Designing a nanobody against a Parcubacteria methionine aminopeptidase

The target was a methionine aminopeptidase from the Parcubacteria group, an enzyme that removes the initiator methionine from new proteins. The site spanned parts of two helices, along with neighbouring strands and loops.

Target sequence: MIAKTKKEIDILREGGRRLATHLQELSKMVKPGVTAHELEEKARAMVERDGDTPAFLHYRDSRAGDPYPSALCVSINDVIVHSPASENGGVIAEGDVVSLDFGIKHKGFYTDHAVTLIAGKKRDPKDEQMVKATYEATEAGIAAARLGNTTGDIGEAVEKVAKKYGLGFPKNLSGHGVGKKVHEEPHVPNYRDPRFDEPLEEGLVIAIEPMFARGSGDLYVDDDGHSYRTKDGSRTAHVEHTIIVTKNGPEILTKV

Starting nanobody (VHH, 126 residues): QVQLVESGGGLVQAGGSLRLSCAVSGRLSRFGAFGWFRQAPGKEREFVAGIIVWLDITYVADSAKGRFTISRDNAKNSVYLQMDSLKPEDTALYYCAADIFGYSTNVDDEDDYDYWGQGTQVTVSS

A model of the two together, with the target as the first chain:
């Protein structure tokens, strides 16, 4: 959306703050032995307690698409995004790379946020580097989200970090506009893509979400019809913020 | 290289407050986590408080819970320890530490910290 009024912006700020608070609480639960189902139950309870609505639950990309079966995405290791936490029978293991992706609707407006952690003490240094690079790329993409720039400039900033660390990334997934719906125009690429080079306007609300893999980043959709998994089995990380473009630069909405 | 410089220590009466500062020679977002540790004479170094930078999640040791608060200022490249209701038992040399890869919930493990300051003395008189 393009937020035009102080009221719209204040609602987006509060929704983003609540969502970031929820992901902080969920992140504290990420330990060996915890199930994706336990994380889903906590996510639903927190949103219900606040009087908000889960953004992903029953979401459809099209009228013919299957509705998303959970409030929370818990994507582990070679699953890069969209693993439904209510349908995932997985138990978090020592050294797992765990991405939590969550969205809420607060007073009619959506925000979207994802974080990545490594569970336990036994961590692969290459996974640690990948997770660090994914956060660094998110920061770089946000810093590029200024008036006078385009969505292509965001993609270039993210891509430079991927190349710096020798990481793969999918070409068929992107960030997006957000606010009135959970997924809106524009596409926000994670690389310089000439097809998606939209001017950044004041008040534009977008999700910037780098997705990195230790391998090629080529994906397939798993048997559950939702989870994106690497074809080569390589481990992955996903980080996402919802931001608003202001005259003074980008403002992160999904922060405490 | 990376430098961490602690300041704000000193002598304070029991029940008083101090604010420790850790000046970092670079952007805080370069690191996954920061921690404050302390070592009293004749004791092992122990965790006091920590912060996971990207997530902005804070942890405080049980001995300091409700009295100490860790925070940061990205613009000043600084990490802080606000210490309230100080006790003689808080007398120690206080260290700031940084962990490049602090993307887990194990912020209290000193072995994970790559860079350490020289420390600042806090002395709490009864």
């Amino acid at each position: 959306m393009i937020a035009k009024t102080k009221k719209e912006i204040d609602i987006l700020r509060e929704g983003g703050r609540r969502l970031a608070t929820h992901l902080q609480e969920l992140s504290k639960m990420v330990k060996p032995g915890v199930t994706a189902h336990e994380l889903e139950e906590k996510a639903r309870a927190m949103v219900e307690r606040d009087g908000d609505t889960p953004a992903f639950l029953h979401y459809r990309d099209s009228r013919a698409g299957d509705p998303y079966p959970s409030a929370l995405c818990v994507s582990i290791n070679d699953v890069i995004v969209h693993s439904p936490a209510s349908e995932n029978g997985g138990v978090i293991a020592e050294g797992d790379v765990v991405s939590l992706d969550f969205g809420i609707k607060h007073k009619g407006f959506y925000t979207d946020h994802a974080v990545t952690l490594i569970a336990g003490k036994k961590r692969d240094p290459k996974d640690e580097q990948m997770v660090k690079a994914t956060y660094e790329a998110t920061e770089a993409g946000i810093a590029a989200a200024r008036l006078g720039n385009t969505t292509g400039d965001i993609g270039e900033a993210v891509e430079k970090v991927a190349k710096k660390y020798g990481l793969g990334f999918p070409k068929n997934l992107s960030g997006h506009g957000v606010g009135k719906k959970v997924h809106e125009e524009p596409h926000v690429p994670n690389y310089r893509d000439p097809r998606f080079d939209e001017p950044l306007e004041e008040g534009l609300v977008i999700a910037i979400e780098p997705m990195f893999a230790r391998g090629s980043g080529d994906l397939y959709v798993d048997d559950d019809g939702h989870s994106y998994r690497t074809k080569d089995g390589s481990r992955t990380a996903h980080v996402e913020h919802t931001i608003i473009v202001t005259k003074n630069g980008p403002e992160i909405l999904t922060k405490v | 290289q990376v430098q961490l410089v602690e300041s704000g220590g000193g002598l304070v009466q029991a029940g008083g407050s101090l604010r420790l500062s850790c000046a970092v020679s670079g952007r805080l977002s370069r690191f996954g986590a920061f921690g404050w540790f302390r070592q009293a004479p004749g004791k092992e170094r122990e965790f006091v408080a920590g912060i996971i930078v990207w997530l902005d999640i804070t942890y405080v040791a049980d001995s300091a819970k409700g009295r100490f608060t860790i925070s940061r200022d990205n613009a000043k490249n600084s990490v802080y320890l606000q210490m309230d209701s100080l006790k003689p038992e808080d007398t120690a040399l206080y260290y700031c530490a940084a962990d490049i890869f602090g993307y887990s919930t194990n912020v209290d493990d000193e072995d994970d910290y790559d860079y350490w300051g020289q420390g600042t003395q806090v002395t709490v008189s009864s």

Numbering runs sequentially along each chain and follows no antibody scheme. All structures and outcomes here were computed, and none was confirmed by experiment.

In the starting model, the nanobody's CDR1 touched the helix carrying target Lys132 and Glu139. CDR2 lay across target Gln24, Lys28, Val115, Leu117 and Tyr135, while CDR3 reached from target Lys132 to the loop holding Lys121 and Arg123. Every edit was made to the nanobody, and each mutant was built on and compared with the running best, initially the starting design.

The CDR3 mutant p.Ser104Leu ranked lower than the start. Serine had rested against target Arg123, and with leucine the complex could not be placed reliably. A larger, nonpolar side chain may have been a poor neighbour for that charged residue.

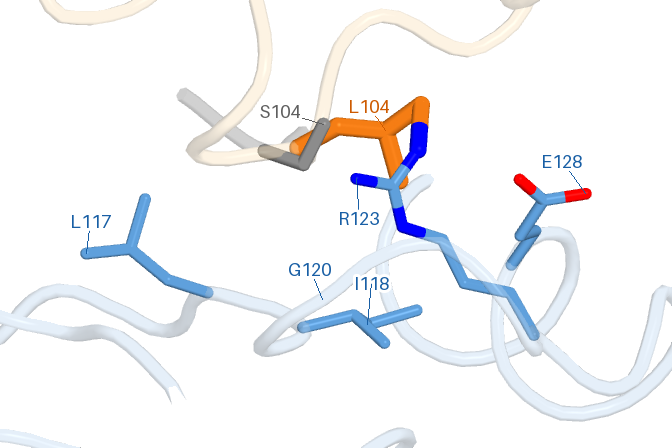
The p.Ser104Leu edit near target Arg123 and Glu128, with the old side chain gray, the new one orange and target residues blue. The close-ups each come from a single predicted structure, whose polar contacts are dashed; the text follows the consensus of the predictions, so the two can differ.

In CDR2, p.Leu55Tyr underperformed in silico. Leucine had nestled against target Val115 and Leu117 while its backbone hydrogen-bonded to target Gln24. Tyrosine gave no dependable pose, perhaps because this hydrophobic patch was sensitive to side-chain shape.

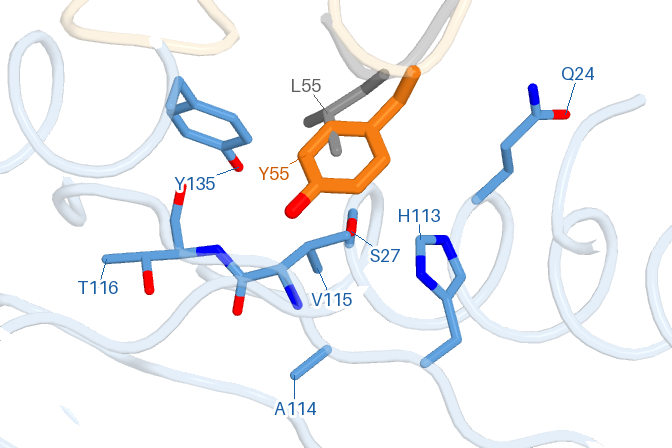
The p.Leu55Tyr edit, laid onto the earlier design's pose, among target Gln24, Val115 and Tyr135.

The CDR1 edit p.Ser29Asp was expected to hurt. Serine had formed a hydrogen bond with target Glu139, and the mutant's placement was uncertain. Aspartate would put a negative charge beside another, a plausible reason for the loss.

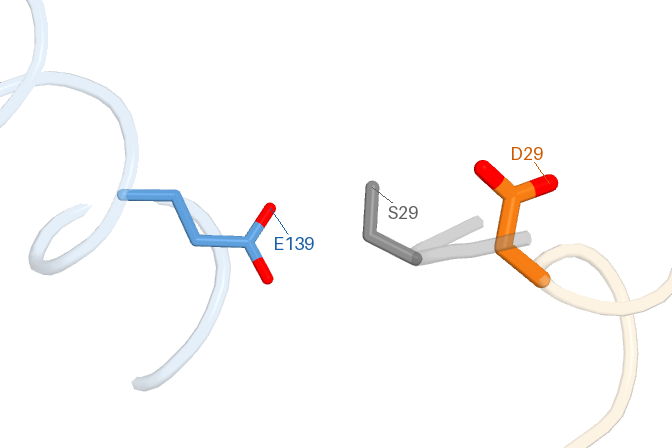
The p.Ser29Asp edit beside target Glu139.

With p.Asp56Leu in CDR2, the design ranked lower. Aspartate had bonded to target Gln24 through the backbone, which leucine could also do in principle, yet no reliable pose emerged. The contacts did not explain this result.

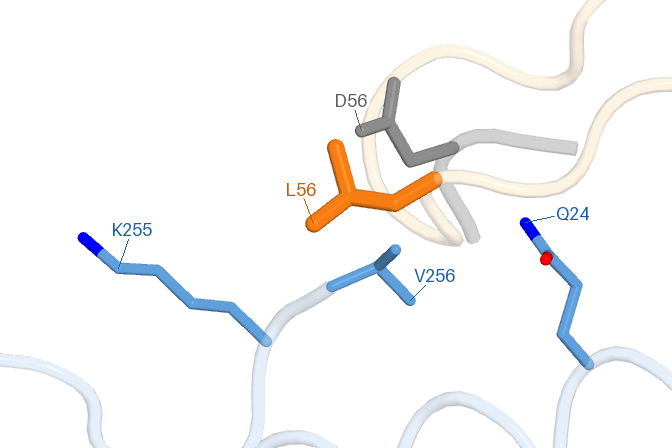
The p.Asp56Leu edit with target Gln24, Lys255 and Val256.

The CDR3 mutant p.Asn106Glu outperformed the start in silico by a wide margin. Asparagine had hydrogen-bonded to the backbone of target Gly120 and leaned on target Lys121. Glutamate stayed against both and traded the hydrogen bond for salt bridges to target Lys31 and Lys121. Nanobody Thr105 also gained contact with target Lys28 and a hydrogen bond to target Lys31. An acid probably suited this lysine-rich edge, and the mutant became the running best.

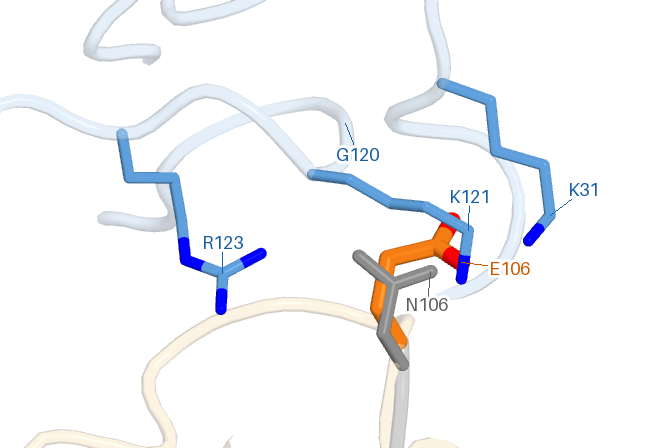
The p.Asn106Glu edit with target Lys31, Gly120, Lys121 and Arg123.

A mutant combining p.Ser29Arg, p.Leu55Ile and p.Asp112Thr, one edit in each CDR, ranked far lower. The original residues had supplied the hydrogen bond to target Glu139, the packing against target Val115 and Leu117, and a salt bridge to target Arg123, respectively. The mutant had no trustworthy pose, and the loss could not be assigned to one edit.

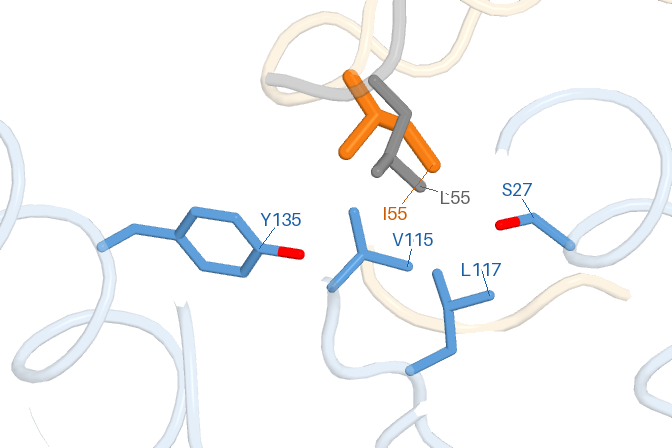
The p.Leu55Ile edit from this mutant, with target Val115, Leu117 and Tyr135.

The CDR2 edit p.Tyr59Glu was expected to hurt badly. Tyrosine had only grazed target Lys28, and glutamate left the binding position unresolved despite offering a complementary charge. So light a contact did not account for the drop, though the ring may have supported the nanobody's own structure.

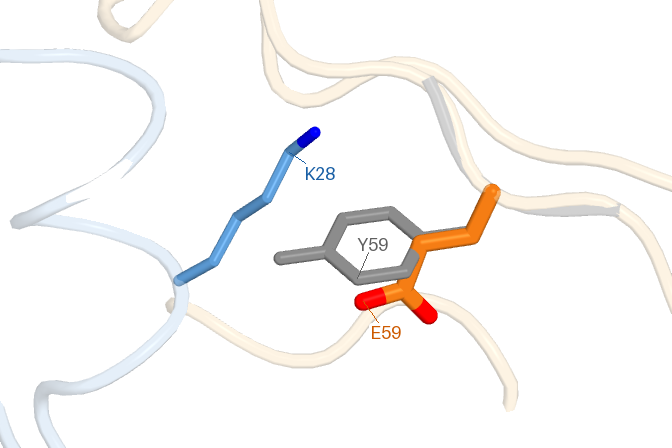
The p.Tyr59Glu edit, laid onto the earlier design's pose, near target Lys28.

On its own, p.Leu55Ile underperformed heavily in silico. The leucine that had sat against target Val115 and Leu117 gave way to an isomer that branches closer to the backbone, and no reliable pose remained. In this background, even a small change of shape seemed poorly tolerated.

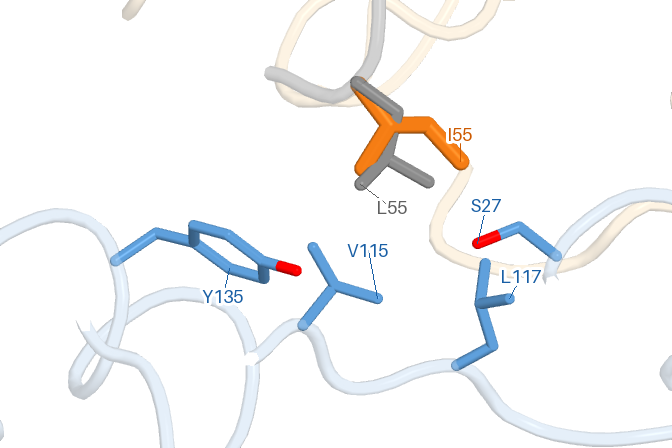
The p.Leu55Ile edit with target Ser27, Val115, Leu117 and Tyr135.

The mutant carrying p.Trp54Tyr and p.Leu55Ile in CDR2 and p.Ile100Glu in CDR3 ranked higher. Tyr54 kept tryptophan's contact with target Tyr135 but not with target Glu139. Ile55 preserved leucine's contacts and added packing against target Gln24. Glu100 lay along target Lys132, as isoleucine had, and now formed a salt bridge with it. Nanobody Thr105 and Glu106 lost their bonds to target Lys31, with Thr105 bonding to the backbone of target Val30 instead.

No edit could take the credit alone. Since isoleucine at 55 had been harmful by itself, its effect apparently depended on its companions, perhaps the smaller ring next door or the new charge pair. All three edits entered the running best.

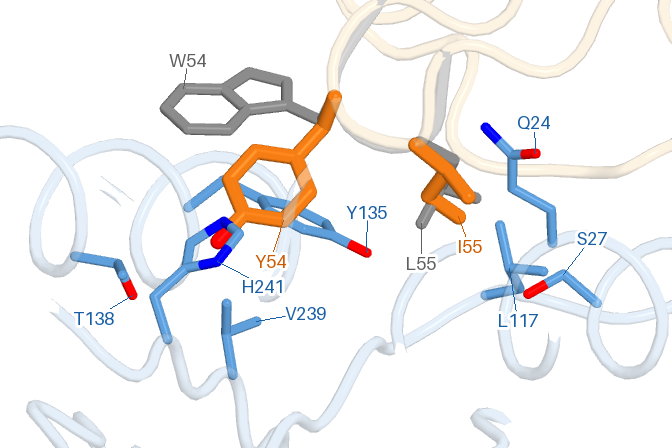
The p.Leu55Ile and p.Trp54Tyr edits with target Gln24, Leu117, Tyr135 and His241.

In CDR2, p.Ile52Phe ranked much lower. Isoleucine had made no lasting contact with the target, and phenylalanine merely brushed target Leu117. Meanwhile, target Gln24 lost its packing with nanobody Ile55 and its backbone hydrogen bond with Asp56, suggesting that the bulky ring had disturbed the loop.

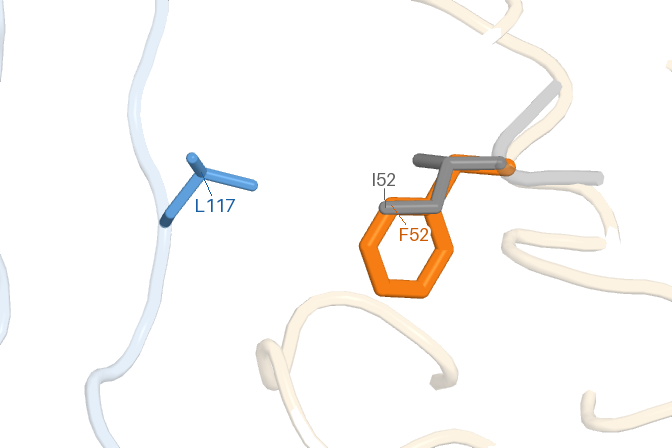
The p.Ile52Phe edit near target Leu117.

The CDR1 mutant p.Arg30Lys ranked about level with the running best and was not kept. Both residues bonded to target Lys132 through the backbone, so exchanging one basic side chain for another probably mattered little.

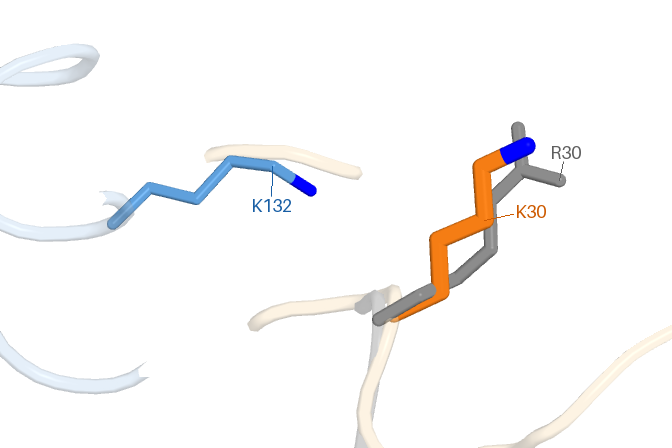
The p.Arg30Lys edit beside target Lys132.

Together, p.Tyr59Asp in CDR2 and p.Phe101Leu and p.Tyr103Phe in CDR3 underperformed in silico. Asp59 lost the faint touch on target Lys28. Leu101 still met target Glu128 and Lys132 but no longer reached target Gln129. Phe103 retained tyrosine's backbone-to-backbone hydrogen bond with target Ile118 and its seat against target Val131, Lys132 and Tyr135. Nanobody Ile55 and Glu100 also lost packing, against target Gln24 and Lys132 respectively. The thinner interface might explain the decline, but this mutant could not separate the edits.

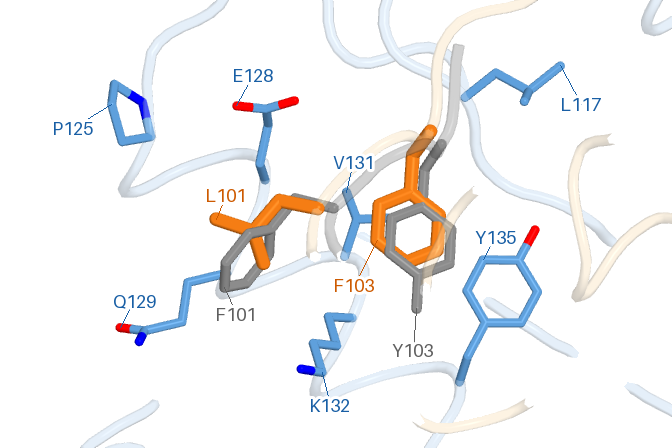
The p.Tyr103Phe and p.Phe101Leu edits with target Glu128, Gln129, Val131, Lys132 and Tyr135.

The combination of p.Ile55Ser, p.Ile57Phe and p.Phe101Tyr was expected to hurt severely. Ile55 had covered target Val115 and Leu117, Ile57 had lain against target Gln24, Ser27 and Lys28, and Phe101 had spanned target Glu128, Gln129 and Lys132. No credible pose survived. Lost hydrophobic surface at 55, crowding at 57 or the added hydroxyl at 101 could each have contributed.

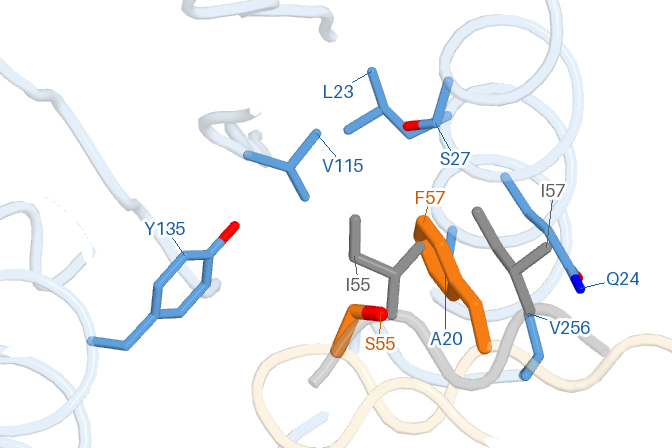
The p.Ile57Phe and p.Ile55Ser edits with target Gln24, Ser27, Val115 and Tyr135.

The CDR2 edit p.Ile57Leu was expected to help, and it joined the running best. Leucine remained against target Gln24 and Lys28 but gave up target Ser27, and nanobody Ile55 stopped packing against target Gln24. These losses did not explain the gain, although leucine's shape may have fitted the helix surface more easily.

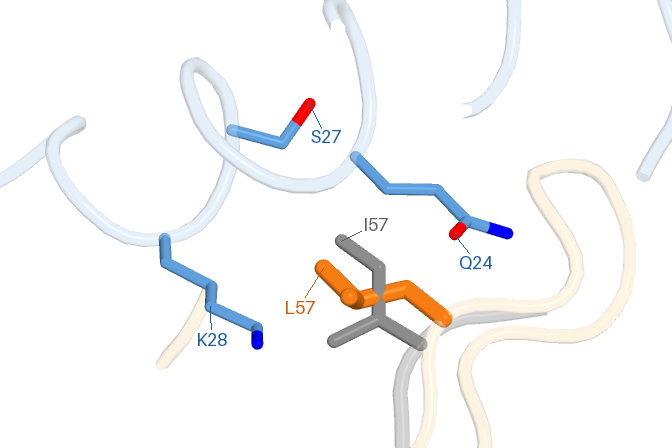
The p.Ile57Leu edit with target Gln24, Ser27 and Lys28.

With p.Asp112Leu in CDR3, the mutant ranked far lower. Aspartate's salt bridge to target Arg123 gave way to a glancing contact. Nanobody Ser29 lost its hydrogen bond to target Glu139, and Glu100 and Phe101 lost packing against target Lys132 and Gln129 respectively. New contacts from nanobody Tyr59 to target Lys28 and from Asp109 to target Lys121 did not compensate. The charge pair may have helped position the whole nanobody.

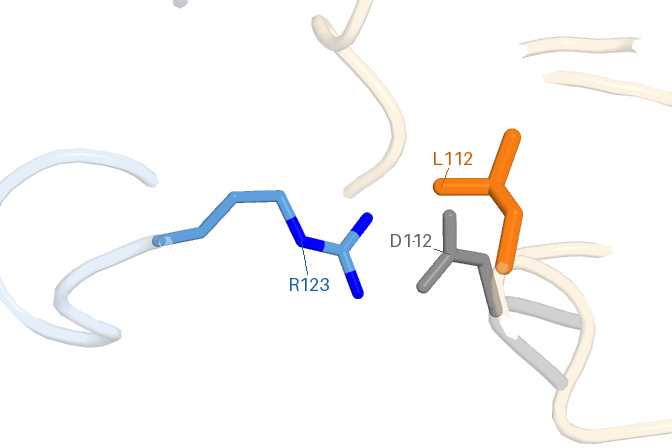
The p.Asp112Leu edit beside target Arg123.

Tried singly, p.Phe101Leu underperformed in silico. As in the earlier combination, leucine kept target Glu128 and Lys132 but missed target Gln129, and nanobody Glu100 lost its packing against target Lys132. The broad aromatic ring seemed to cover this stretch of helix better.

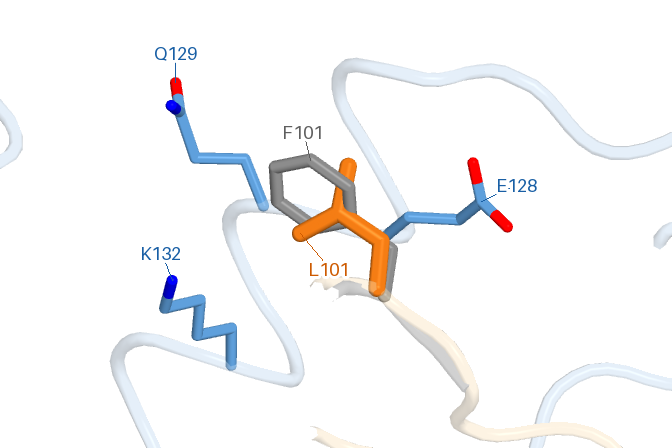
The p.Phe101Leu edit with target Glu128, Gln129 and Lys132.

Applied to the running best that now carried Leu57, p.Arg30Lys left the ranking essentially unchanged and was not kept. Arginine's positive charge had sat close to target Lys132. Lysine avoided that close approach and kept the backbone hydrogen bond, with no evident benefit.

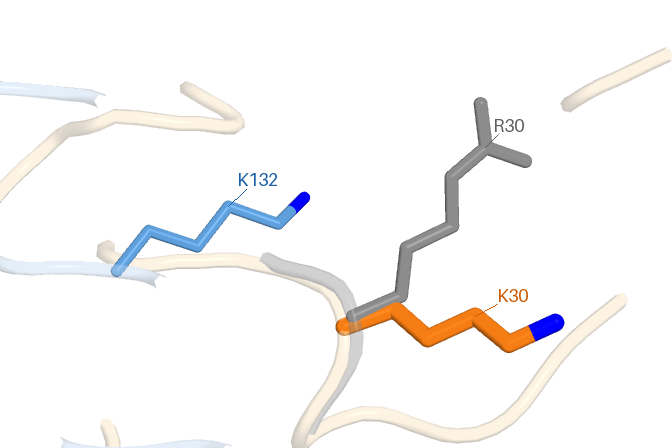
The p.Arg30Lys edit with target Lys132.

The best design overall carried p.Trp54Tyr, p.Leu55Ile, p.Ile57Leu, p.Ile100Glu and p.Asn106Glu. It ranked far higher than the start, and its interface was predicted with confidence.

Final sequence: QVQLVESGGGLVQAGGSLRLSCAVSGRLSRFGAFGWFRQAPGKEREFVAGIIVYIDLTYVADSAKGRFTISRDNAKNSVYLQMDSLKPEDTALYYCAADEFGYSTEVDDEDDYDYWGQGTQVTVSS

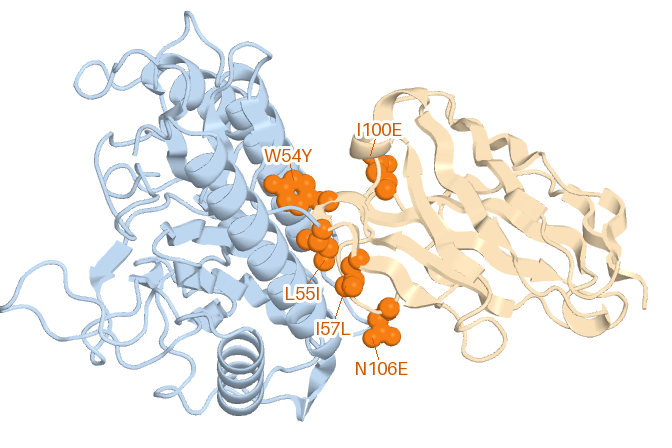
The whole final complex, with the target pale blue, the nanobody pale orange and side chains that differ from the start as orange spheres.

The predictions favored acidic CDR3 side chains facing the target's basic residues. In the final model, nanobody Glu106 paired with target Lys31 and Lys121, Asp112 with target Arg123, Glu100 with target Lys132, and Asp109 with target Lys121. Glu106 and Asp112 had the clearest support from single edits. Along the helix nearby, the predictions favored phenylalanine at nanobody position 101. Nanobody Tyr103 supplied a ring against target Val131, Lys132 and Tyr135 and a backbone bond to target Ile118.

In CDR2, the predictions favored medium-sized aliphatic side chains: leucine at 57 against target Gln24 and Lys28, and leucine or isoleucine at 55 against target Val115. Isoleucine there fared well only alongside Glu100 and Tyr54, whose ring finally met target Tyr135, Val239 and His241 and hydrogen-bonded to the histidine. Serine was preferred at nanobody positions 29 and 104, while position 30 accepted arginine or lysine. The changes the predictions disfavored were aromatic bulk at 52 or 55, an acid at 29 or 59, and leucine at 56, 101, 104 or 112.